Researcher: The target is a thiol-disulfide isomerase or thioredoxin from Alicyclobacillaceae.

Target sequence: MELTTLTQFEEAIASGHVIVEVYANWCPDCRRIEGDMPKWAEEFASQFQLYRINRDEVPEVAERYEVLGIPTFLVFENGELKNRLLSRDAKSAQQVHQFLVAAYA

Starting nanobody, numbered sequentially along the chain: QVQLQESGGGLVQAGGSLRLSCAASGTISSRDLIGWYRQAPGKQREWVAGIFLNGEAYYADFVKGRFTISRDNAKNTVFLQMNSLKPEDTAVYYCNRESLDDDVPPAPWGKGTQVTVSS

Backbone model:
């Protein structure tokens, strides 16, 4: 679930349906949903893989995808970025969950 | 537009202390984090610590209580007090502004301030 290197990130997004939360330890909204992330990874496992990556530990991801606010969810299909959830729309667990339900609909 | 200027670096023996300053010009919002970063030769820039306008401070794990970030809102200045310095802390130290918001681009990187810790 946690990606800790750029190589792990690249391998994780290479095929299939993958959603990656870009977060930081100093982010209050990121901490608010931290406990829900493993539950959602299990809930949606038949639909997509759900990961998280710390932007301060792997800064290349936020640079490559121009991630400014956090959390940001990046939605991939076979290695291509198809959509994203911006931090302004990710302020509660309900907002994030609704996005995950609809991500590949 | 926010501009940031680092100062306070120098040469110090292992175990010593230095205090870095980050003077900001322009408006800093309550959702902005003023952070310290460092880059040693041949390595990526890494985040060290950050502080919000309200004084909430955050630290990278490697700091382990050796560094303290603080701010003086009247002077629009952020400080990094570095104690118990080790040779591996040798790097150019930069400050920058990050934001929780999606529509705030990061400020340009400054020249940084060199910290050299001799063994």
């Amino acid at each position: 679930m946690e990606l800790t290197t750029l190589t792990q990130f690249e391998e994780a997004i290479a095929s299939g349906h993958v959603i990656v939360e870009v977060y930081a330890n100093w982010c209050p909204d990121c901490r608010r949903i931290e406990g829900d992330m493993p539950k959602w990874a299990e809930e949606f496992a038949s639909q997509f893989q759900l990961y998280r990556i710390n932007r301060d530990e792997v800064p290349e991801v936020a640079e490559r995808y121009e991630v400014l606010g956090i959390p940001t969810f990046l939605v991939f299909e076979n290695g291509e970025l198809k959509n994203r959830l911006l931090s302004r729309d990710a302020k509660s667990a309900q907002q994030v969950h609704q996005f995950l339900v609809a991500a590949y609909a | 537009q926010v501009q940031l200027q680092e100062s306070g670096g120098g040469l110090v023996q292992a175990g010593g202390s230095l205090r870095l300053s980050c003077a900001a010009s322009g408006t800093i919002s309550s959702r902005d984090l003023i952070g310290w970063y460092r880059q040693a030769p041949g390595k990526q820039r890494e985040w060290v610590a950050g502080i919000f306008l309200n004084g909430e401070a955050y630290y990278a794990d490697f700091v382990k209580g050796r560094f303290t970030i603080s701010r003086d809102n009247a002077k629009n200045t952020v400080f990094l007090q570095m104690n118990s310095l080790k040779p591996e802390d040798t790097a150019v130290y930069y400050c920058n502004r990050e934001s929780l918001d999606d529509d705030v681009p990061p400020a340009p990187w400054g020249k940084g301030t060199q910290v050299t810790v001799s063994s």

All structures and binding effects here are computed, with none measured experimentally.

What does the nanobody swap Pro106Phe, in CDR3, do?

Modeller: It is predicted to be very damaging, so the starting sequence remains the working design. Proline rests against target Leu68, whereas phenylalanine lies against target Arg55. Proline also restricts the backbone, so the swap may cost the loop some of its shape.

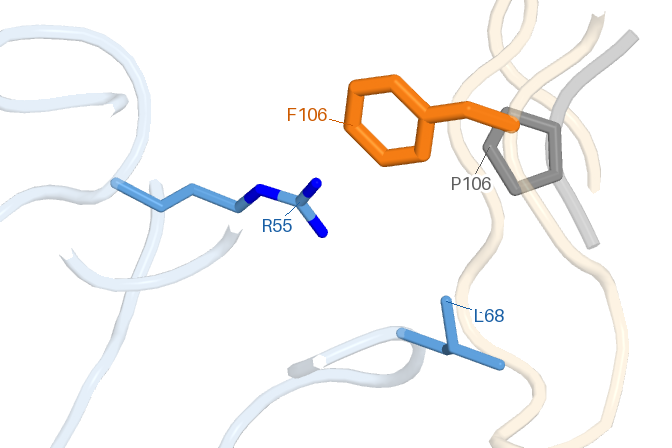
Pro106Phe with target Arg55 and Leu68; close-ups show the old side chain in gray, the new one in orange and target residues in blue. Each close-up shows one of several predicted models, with close polar atoms joined by dashes; only those that persist from model to model count as bonds in the text.

Researcher: What about Phe52Leu/Ser99Leu/Val104Ile, across CDR2 and CDR3?

Modeller: Predicted affinity is far lower, and the variant cannot be placed reliably on the target. The swaps remove Phe52's ring from target Trp26 and enlarge positions 99 and 104, which only graze the surface around target Leu68. Their effects can't be separated.

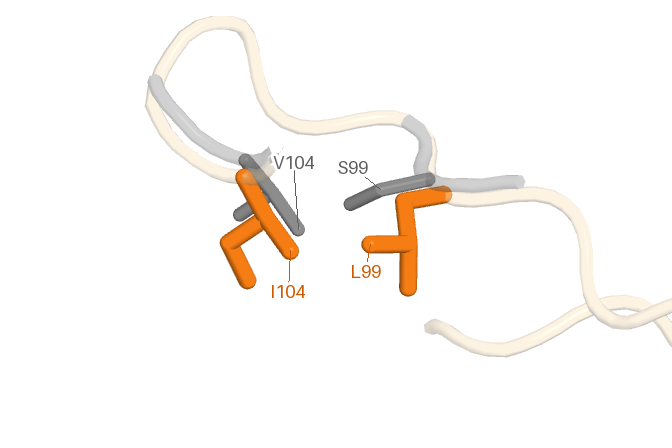
Ser99Leu and Val104Ile, with no target residue near enough to draw.

Researcher: And Leu33Met, in CDR1?

Modeller: This is predicted to improve binding, and it becomes the working design. Both side chains touch target Trp26, but other contacts appear: binder Arg31 forms a salt bridge with target Asp29, framework Trp47 meets target Asn25, and binder Phe52 reaches target Pro28. Flexible, unbranched methionine may fit the tryptophan in a way that lets its neighbours settle closer.

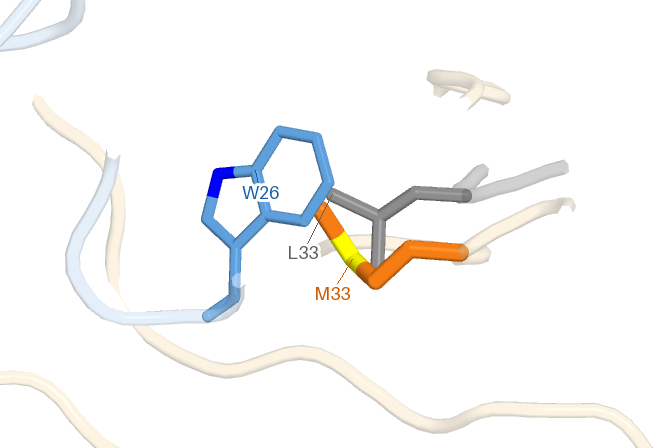
Leu33Met beside target Trp26.

Researcher: How does Leu100Tyr, in CDR3, compare with that?

Modeller: It is predicted to bind much more weakly. Leucine nestles among target Trp26, Cys27, Pro28 and Ile70, with its backbone hydrogen-bonded to target Ile70 and Ser87. Tyrosine keeps all that and reaches target Asp29. Some contacts form elsewhere, but those with target Asn25 from Trp47 and Pro28 from Phe52 disappear. The larger ring may nudge the binder out of its best fit.

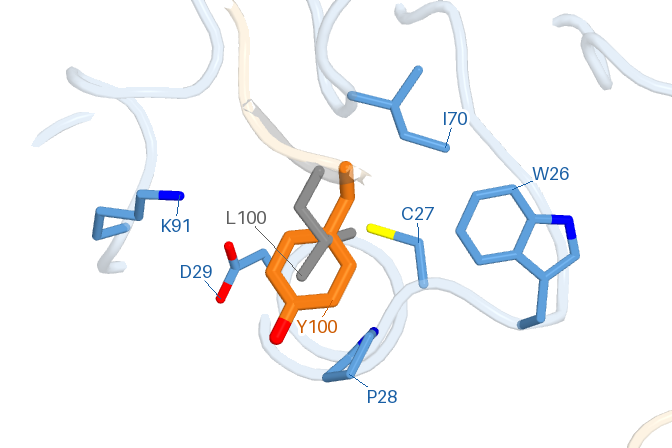
Leu100Tyr with target Trp26, Cys27, Pro28, Asp29, Ile70 and Lys91.

Researcher: What happens with Leu100Gln?

Modeller: Predicted affinity is lower, so leucine stays. Glutamine preserves the backbone bonds and adds a hydrogen bond to the backbone of target Asp29, but its side chain no longer lies against target Trp26 or Ile70. In this setting, the polar gain apparently falls short of the hydrophobic loss.

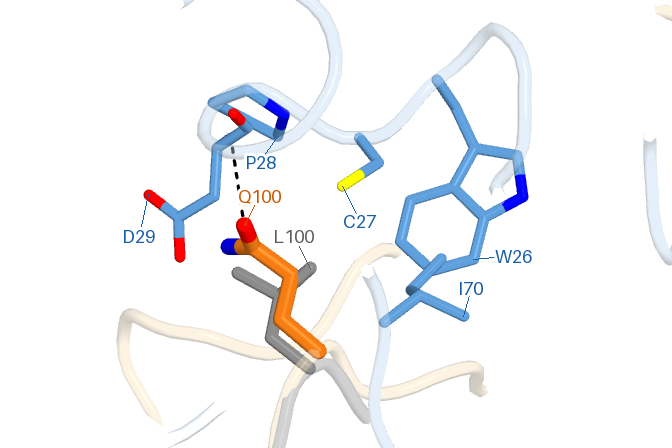
Leu100Gln among target Trp26, Cys27, Pro28, Asp29 and Ile70.

Researcher: Take Arg31Leu/Phe52Met/Asp101Pro, with a swap in each CDR.

Modeller: Together they are predicted to impair binding severely, leaving no dependable binding arrangement. Binder Arg31 can no longer pair with target Asp29, and the Phe52 ring that covers target Trp26 and Pro28 is gone. Proline also constrains the backbone near target Gly69 and Ser87. Any of these could contribute.

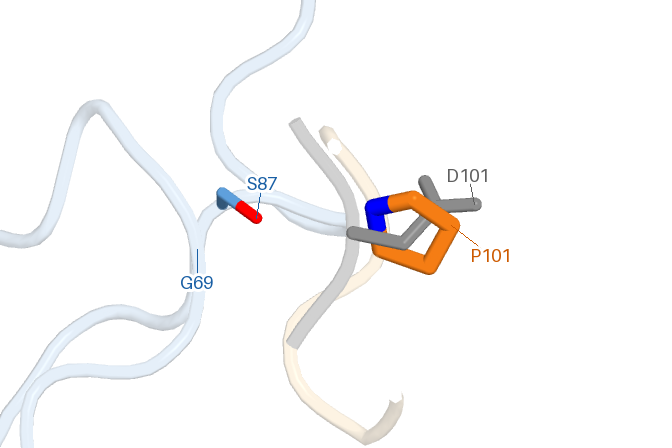
Asp101Pro near target Gly69 and Ser87.

Researcher: What does Leu100Asp give?

Modeller: It is predicted to destabilize the complex greatly, and the binder's position becomes uncertain. A short, charged side chain replaces leucine in the largely nonpolar site formed by target Trp26, Cys27, Pro28 and Ile70. Burying that charge is probably costly, especially near the acidic target Asp29.

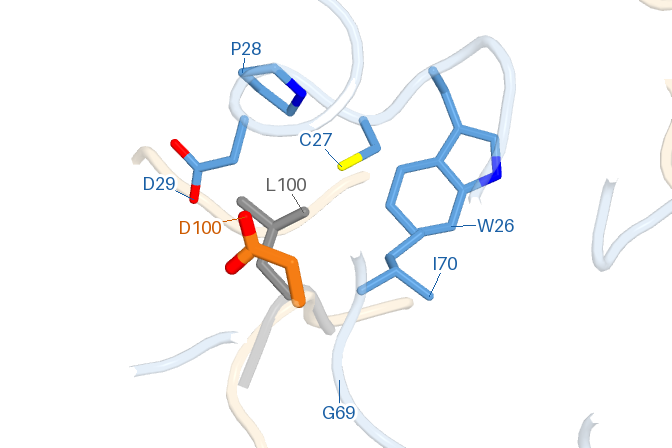
Leu100Asp with target Trp26, Cys27, Pro28, Asp29, Gly69 and Ile70.

Researcher: How about Glu98Tyr, also in CDR3?

Modeller: That swap is predicted to be advantageous and joins Met33 in the working design. Glutamate touches target Trp26 and forms a salt bridge with target Arg55, while tyrosine lies against both. Framework Tyr37 now contacts and hydrogen-bonds to target Asp56, although binder Leu100 loses its packing against target Ile70. A broad ring seems to serve this tryptophan and arginine surface better than a negative charge does.

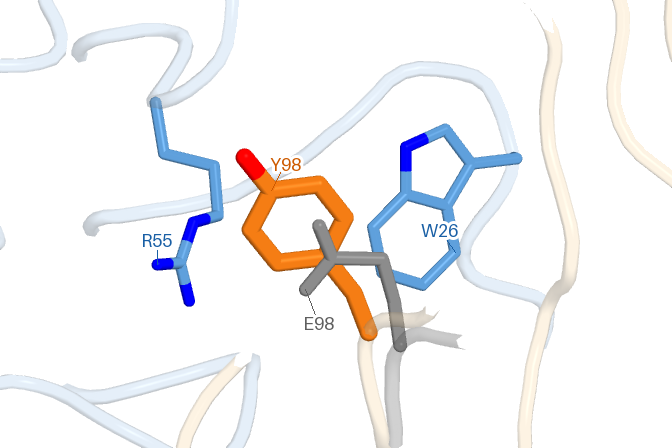
Glu98Tyr beside target Trp26 and Arg55.

Researcher: And Tyr98Asp from there?

Modeller: Predicted affinity falls sharply, so tyrosine is retained. Aspartate restores the salt bridge to target Arg55, and Leu100 regains target Ile70. However, the framework loses Tyr37's hold on target Asp56 and Trp47's on target Asn25. As with glutamate, the charge pair appears to be worth less than the ring and its accompanying contacts.

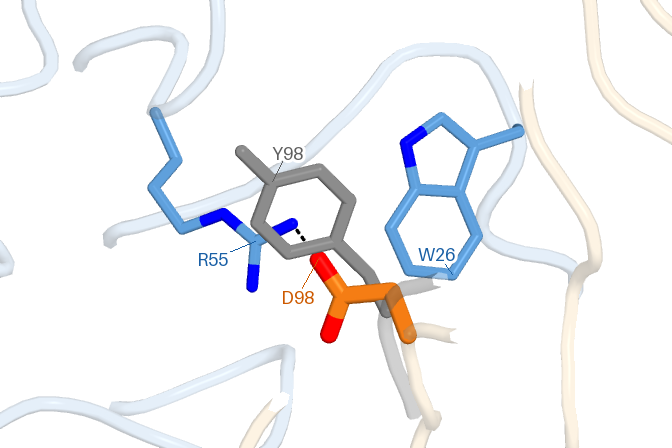
Tyr98Asp beside target Trp26 and Arg55.

Researcher: What is the outcome of Met33Tyr/Tyr98Leu/Val104Leu?

Modeller: The variant is predicted to bind far more weakly, with no trustworthy placement. Met33 and Tyr98 both border target Trp26, so adding a ring at one and removing it from the other may spoil the fit. Val104 only skims target Leu68, but its swap can't be excluded as a cause.

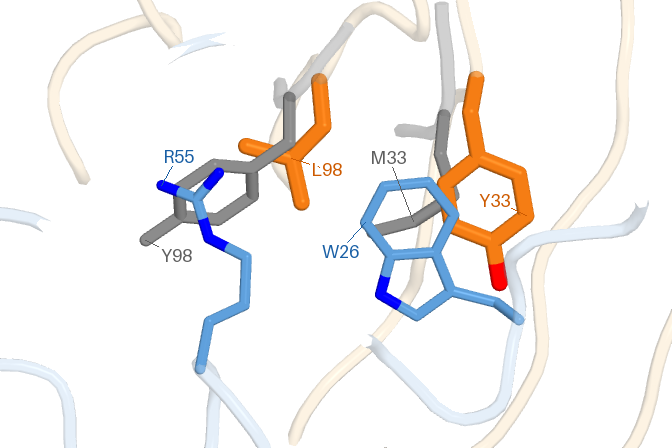
Tyr98Leu and Met33Tyr with target Trp26 and Arg55.

Researcher: And Asp102Ser/Val104Ser/Pro106Ala, all in CDR3?

Modeller: These are predicted to be highly damaging, and the binder shifts on the target. Asp102 sits against target Leu86 and Ser87, hydrogen-bonding to Ser87 and the backbone of Arg88, whereas serine makes only glancing contact. Position 104 still grazes target Leu68, and Ala106 has no steady partner. Binder Asp101 gains a salt bridge to target Lys91, but the framework lets go of target Asn25 and Asp56 contacts made by Trp47 and Tyr37, respectively. Losing the Asp102 anchor is a plausible cause, though it isn't isolated.

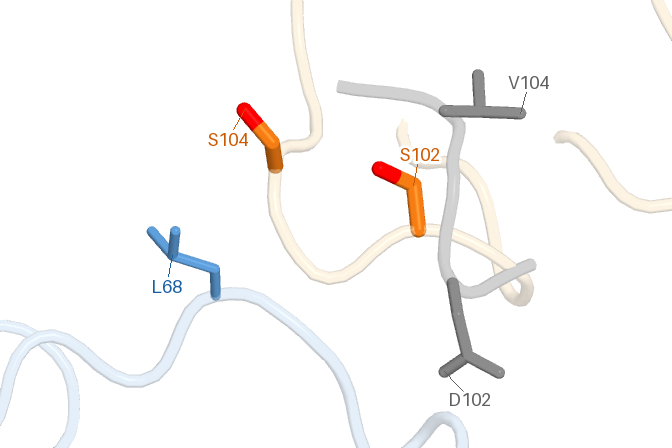
Asp102Ser and Val104Ser with target Leu68, the old binder laid onto the new pose.

Researcher: What does Asp103Tyr do in the same loop?

Modeller: It is predicted to impair binding greatly. Either residue just brushes target Leu68, and the visible loss is elsewhere, between binder Phe52 and target Trp26. The local contacts don't explain so large an effect.

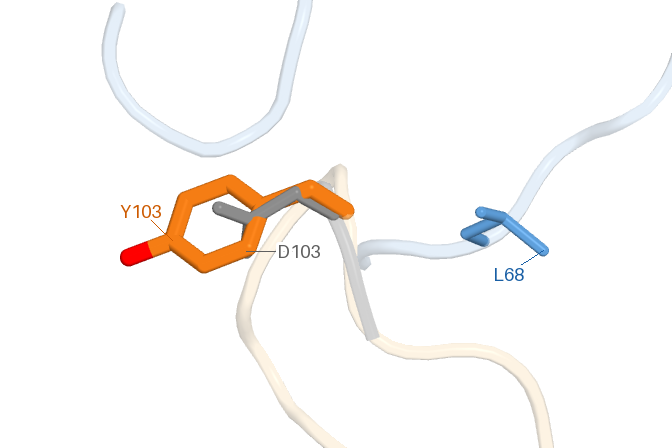
Asp103Tyr near target Leu68.

Researcher: How does Tyr98Ser/Asp101Leu/Asp102Thr fare?

Modeller: Predicted affinity is much lower, and no convincing complex emerges. The swaps take away the ring against target Trp26 and Arg55 and the carboxylate beside target Ser87 and Arg88. They also alter Asp101, whose backbone bonds to target Gly69. Several supports of CDR3 change together, so no one swap can be blamed.

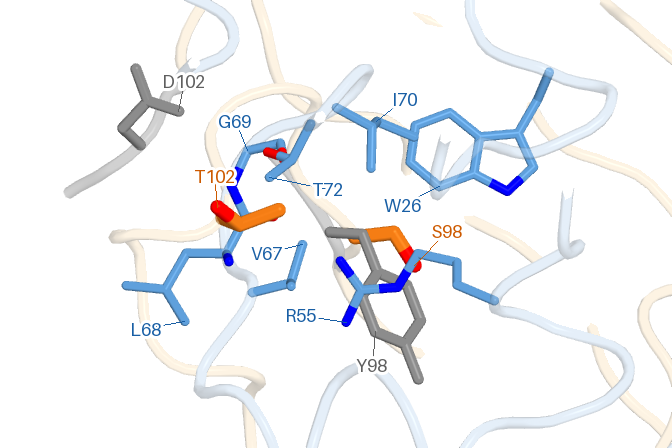
Asp102Thr and Tyr98Ser, laid onto the earlier design's pose, with target residues including Trp26, Arg55, Leu68, Gly69 and Ile70.

Researcher: What about Leu53Arg/Leu100Gln/Ala107Val, in CDR2 and CDR3?

Modeller: This variant is predicted to bind more tightly and becomes the working design. Gln100 gives up leucine's contact with target Trp26, but keeps Cys27, Pro28 and the backbone bonds to Ile70 and Ser87. It also lies against target Asp29 and hydrogen-bonds to its backbone. Binder Tyr58 gains target Pro28, while Asp101 loses its bond to target Gly69. Positions 53 and 107 have no lasting target contact before or after.

Leu100Gln alone lowered predicted affinity before Tyr98 was present. The tyrosine may change what position 100 needs to supply, or the accompanying swaps may help indirectly. The gain belongs to the combination.

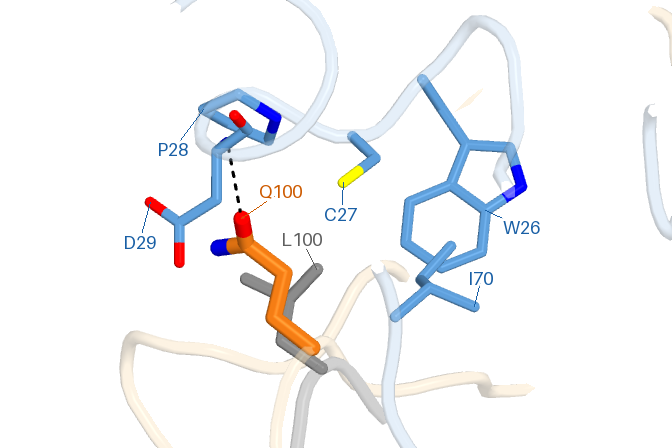
Leu100Gln with target Trp26, Cys27, Pro28, Asp29 and Ile70.

Researcher: What does Met33Trp do on that background?

Modeller: It is predicted to destabilize the complex substantially. Tryptophan still touches target Trp26, and binder Asp102 gains a hydrogen bond to the backbone of target Gly69. Yet Gln100 comes away from target Cys27 and Pro28, and Tyr37 no longer rests against target Asp56. The bulky ring probably displaces the surrounding interface.

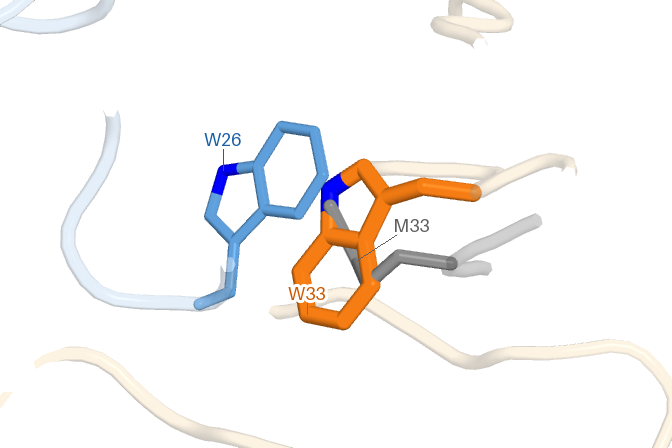
Met33Trp beside target Trp26.

Researcher: And Arg31Asp/Tyr58Val/Tyr98Leu, spread over the CDRs?

Modeller: The set is predicted to be very damaging. Binder position 31 loses its salt bridge to target Asp29. Tyr58 spans target Trp26, Pro28 and Arg31, whereas valine scarcely reaches that arginine. Leu98 keeps target Trp26 but not Arg55, and Phe52 also leaves the tryptophan. Gln100 adds a hydrogen bond to target Asp29, which seems small compensation for so much lost aromatic coverage.

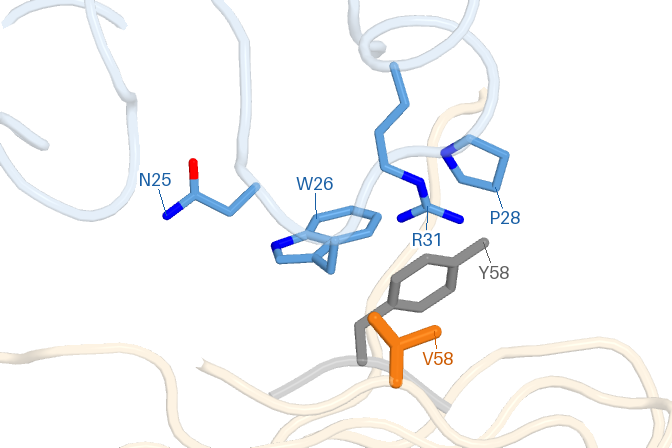
Tyr58Val with target Asn25, Trp26, Pro28 and Arg31.

Researcher: How does Tyr58Glu/Tyr98Asp/Ser99Gly compare?

Modeller: Its predicted affinity is far lower. Salt bridges form from Glu58 to target Arg31, Asp98 to target Arg55 and Asp101 to target Lys91. However, position 58 loses target Pro28, and Asp98 sits near the like-charged target Asp56, which Tyr37 releases. Gly99, like serine, touches the target only lightly. The result fits the earlier one for Tyr98Asp alone, suggesting that charge pairs don't replace these rings.

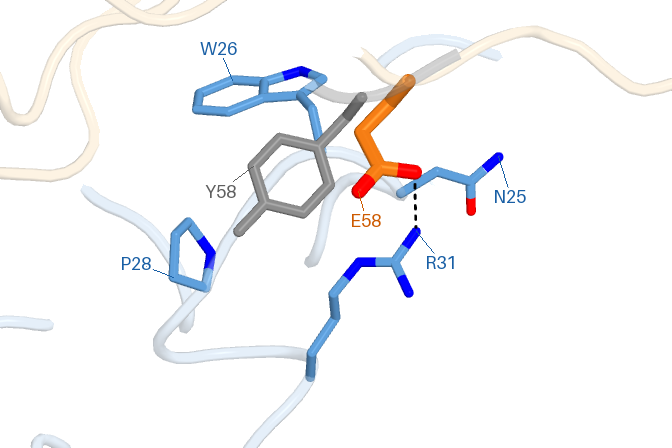
Tyr58Glu with target Asn25, Trp26, Pro28 and Arg31.

Researcher: What happens with Met33Leu, restoring the starting residue?

Modeller: It is predicted to bind much more weakly, so methionine stays. Leucine still meets target Trp26, but Tyr37 loses its hydrogen bond to target Asp56, Tyr58 leaves target Pro28, and Gln100 leaves target Cys27. Methionine is thus favored over leucine in both backgrounds, perhaps because its shape accommodates the neighbouring contacts.

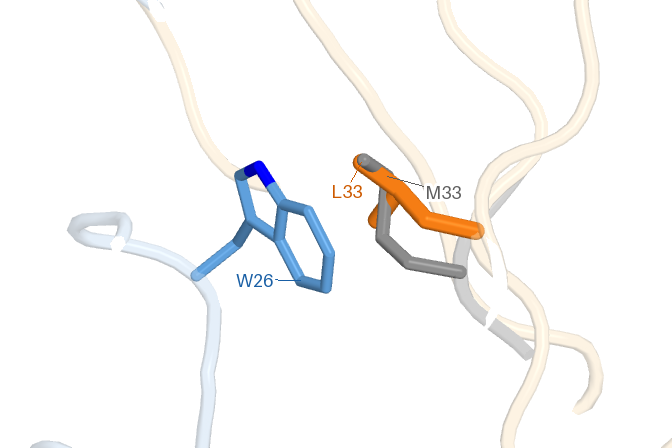
Met33Leu beside target Trp26.

Researcher: Which design is best overall?

Modeller: The one carrying Leu33Met/Leu53Arg/Glu98Tyr/Leu100Gln/Ala107Val. It is predicted to bind far more tightly than the starting nanobody, and its interface is modelled with confidence.

Its sequence is: QVQLQESGGGLVQAGGSLRLSCAASGTISSRDMIGWYRQAPGKQREWVAGIFRNGEAYYADFVKGRFTISRDNAKNTVFLQMNSLKPEDTAVYYCNRYSQDDDVPPVPWGKGTQVTVSS

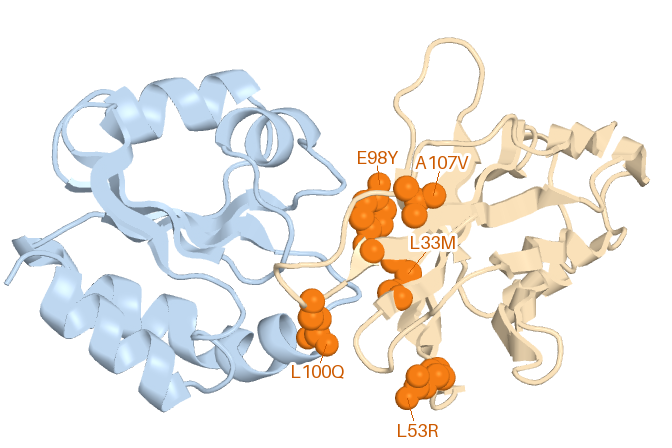
The whole final complex, with the target pale blue, the binder pale orange and side chains that differ from the start as orange spheres.

Researcher: What does this target want from a binder?

Modeller: The predictions favor surrounding target Trp26 with binder Met33, Trp47, Phe52, Tyr58 and Tyr98. The clearest preferences are for flexible methionine over leucine or tryptophan at 33, and for tyrosine over an acid at 98, facing target Arg55. Keeping the rings at 52 and 58 also looks sensible, though they were changed only in combinations.

At binder position 100, beside target Cys27 and Pro28, they favor a medium-sized, uncharged side chain: leucine, or glutamine in the company of Arg53, Tyr98 and Val107. Polar contacts complete the modelled interface, with binder Arg31 pairing with target Asp29, Tyr37 bonding to target Asp56, and Asp102 holding target Ser87 and Arg88.

The predictions argue against large rings at 33 or 100, aspartate at 98 or 100, and trading aromatic contact for salt bridges. They also favor keeping Asp103 and Pro106, where aromatic replacements are predicted to be very damaging even though these residues touch the target only lightly in the later designs.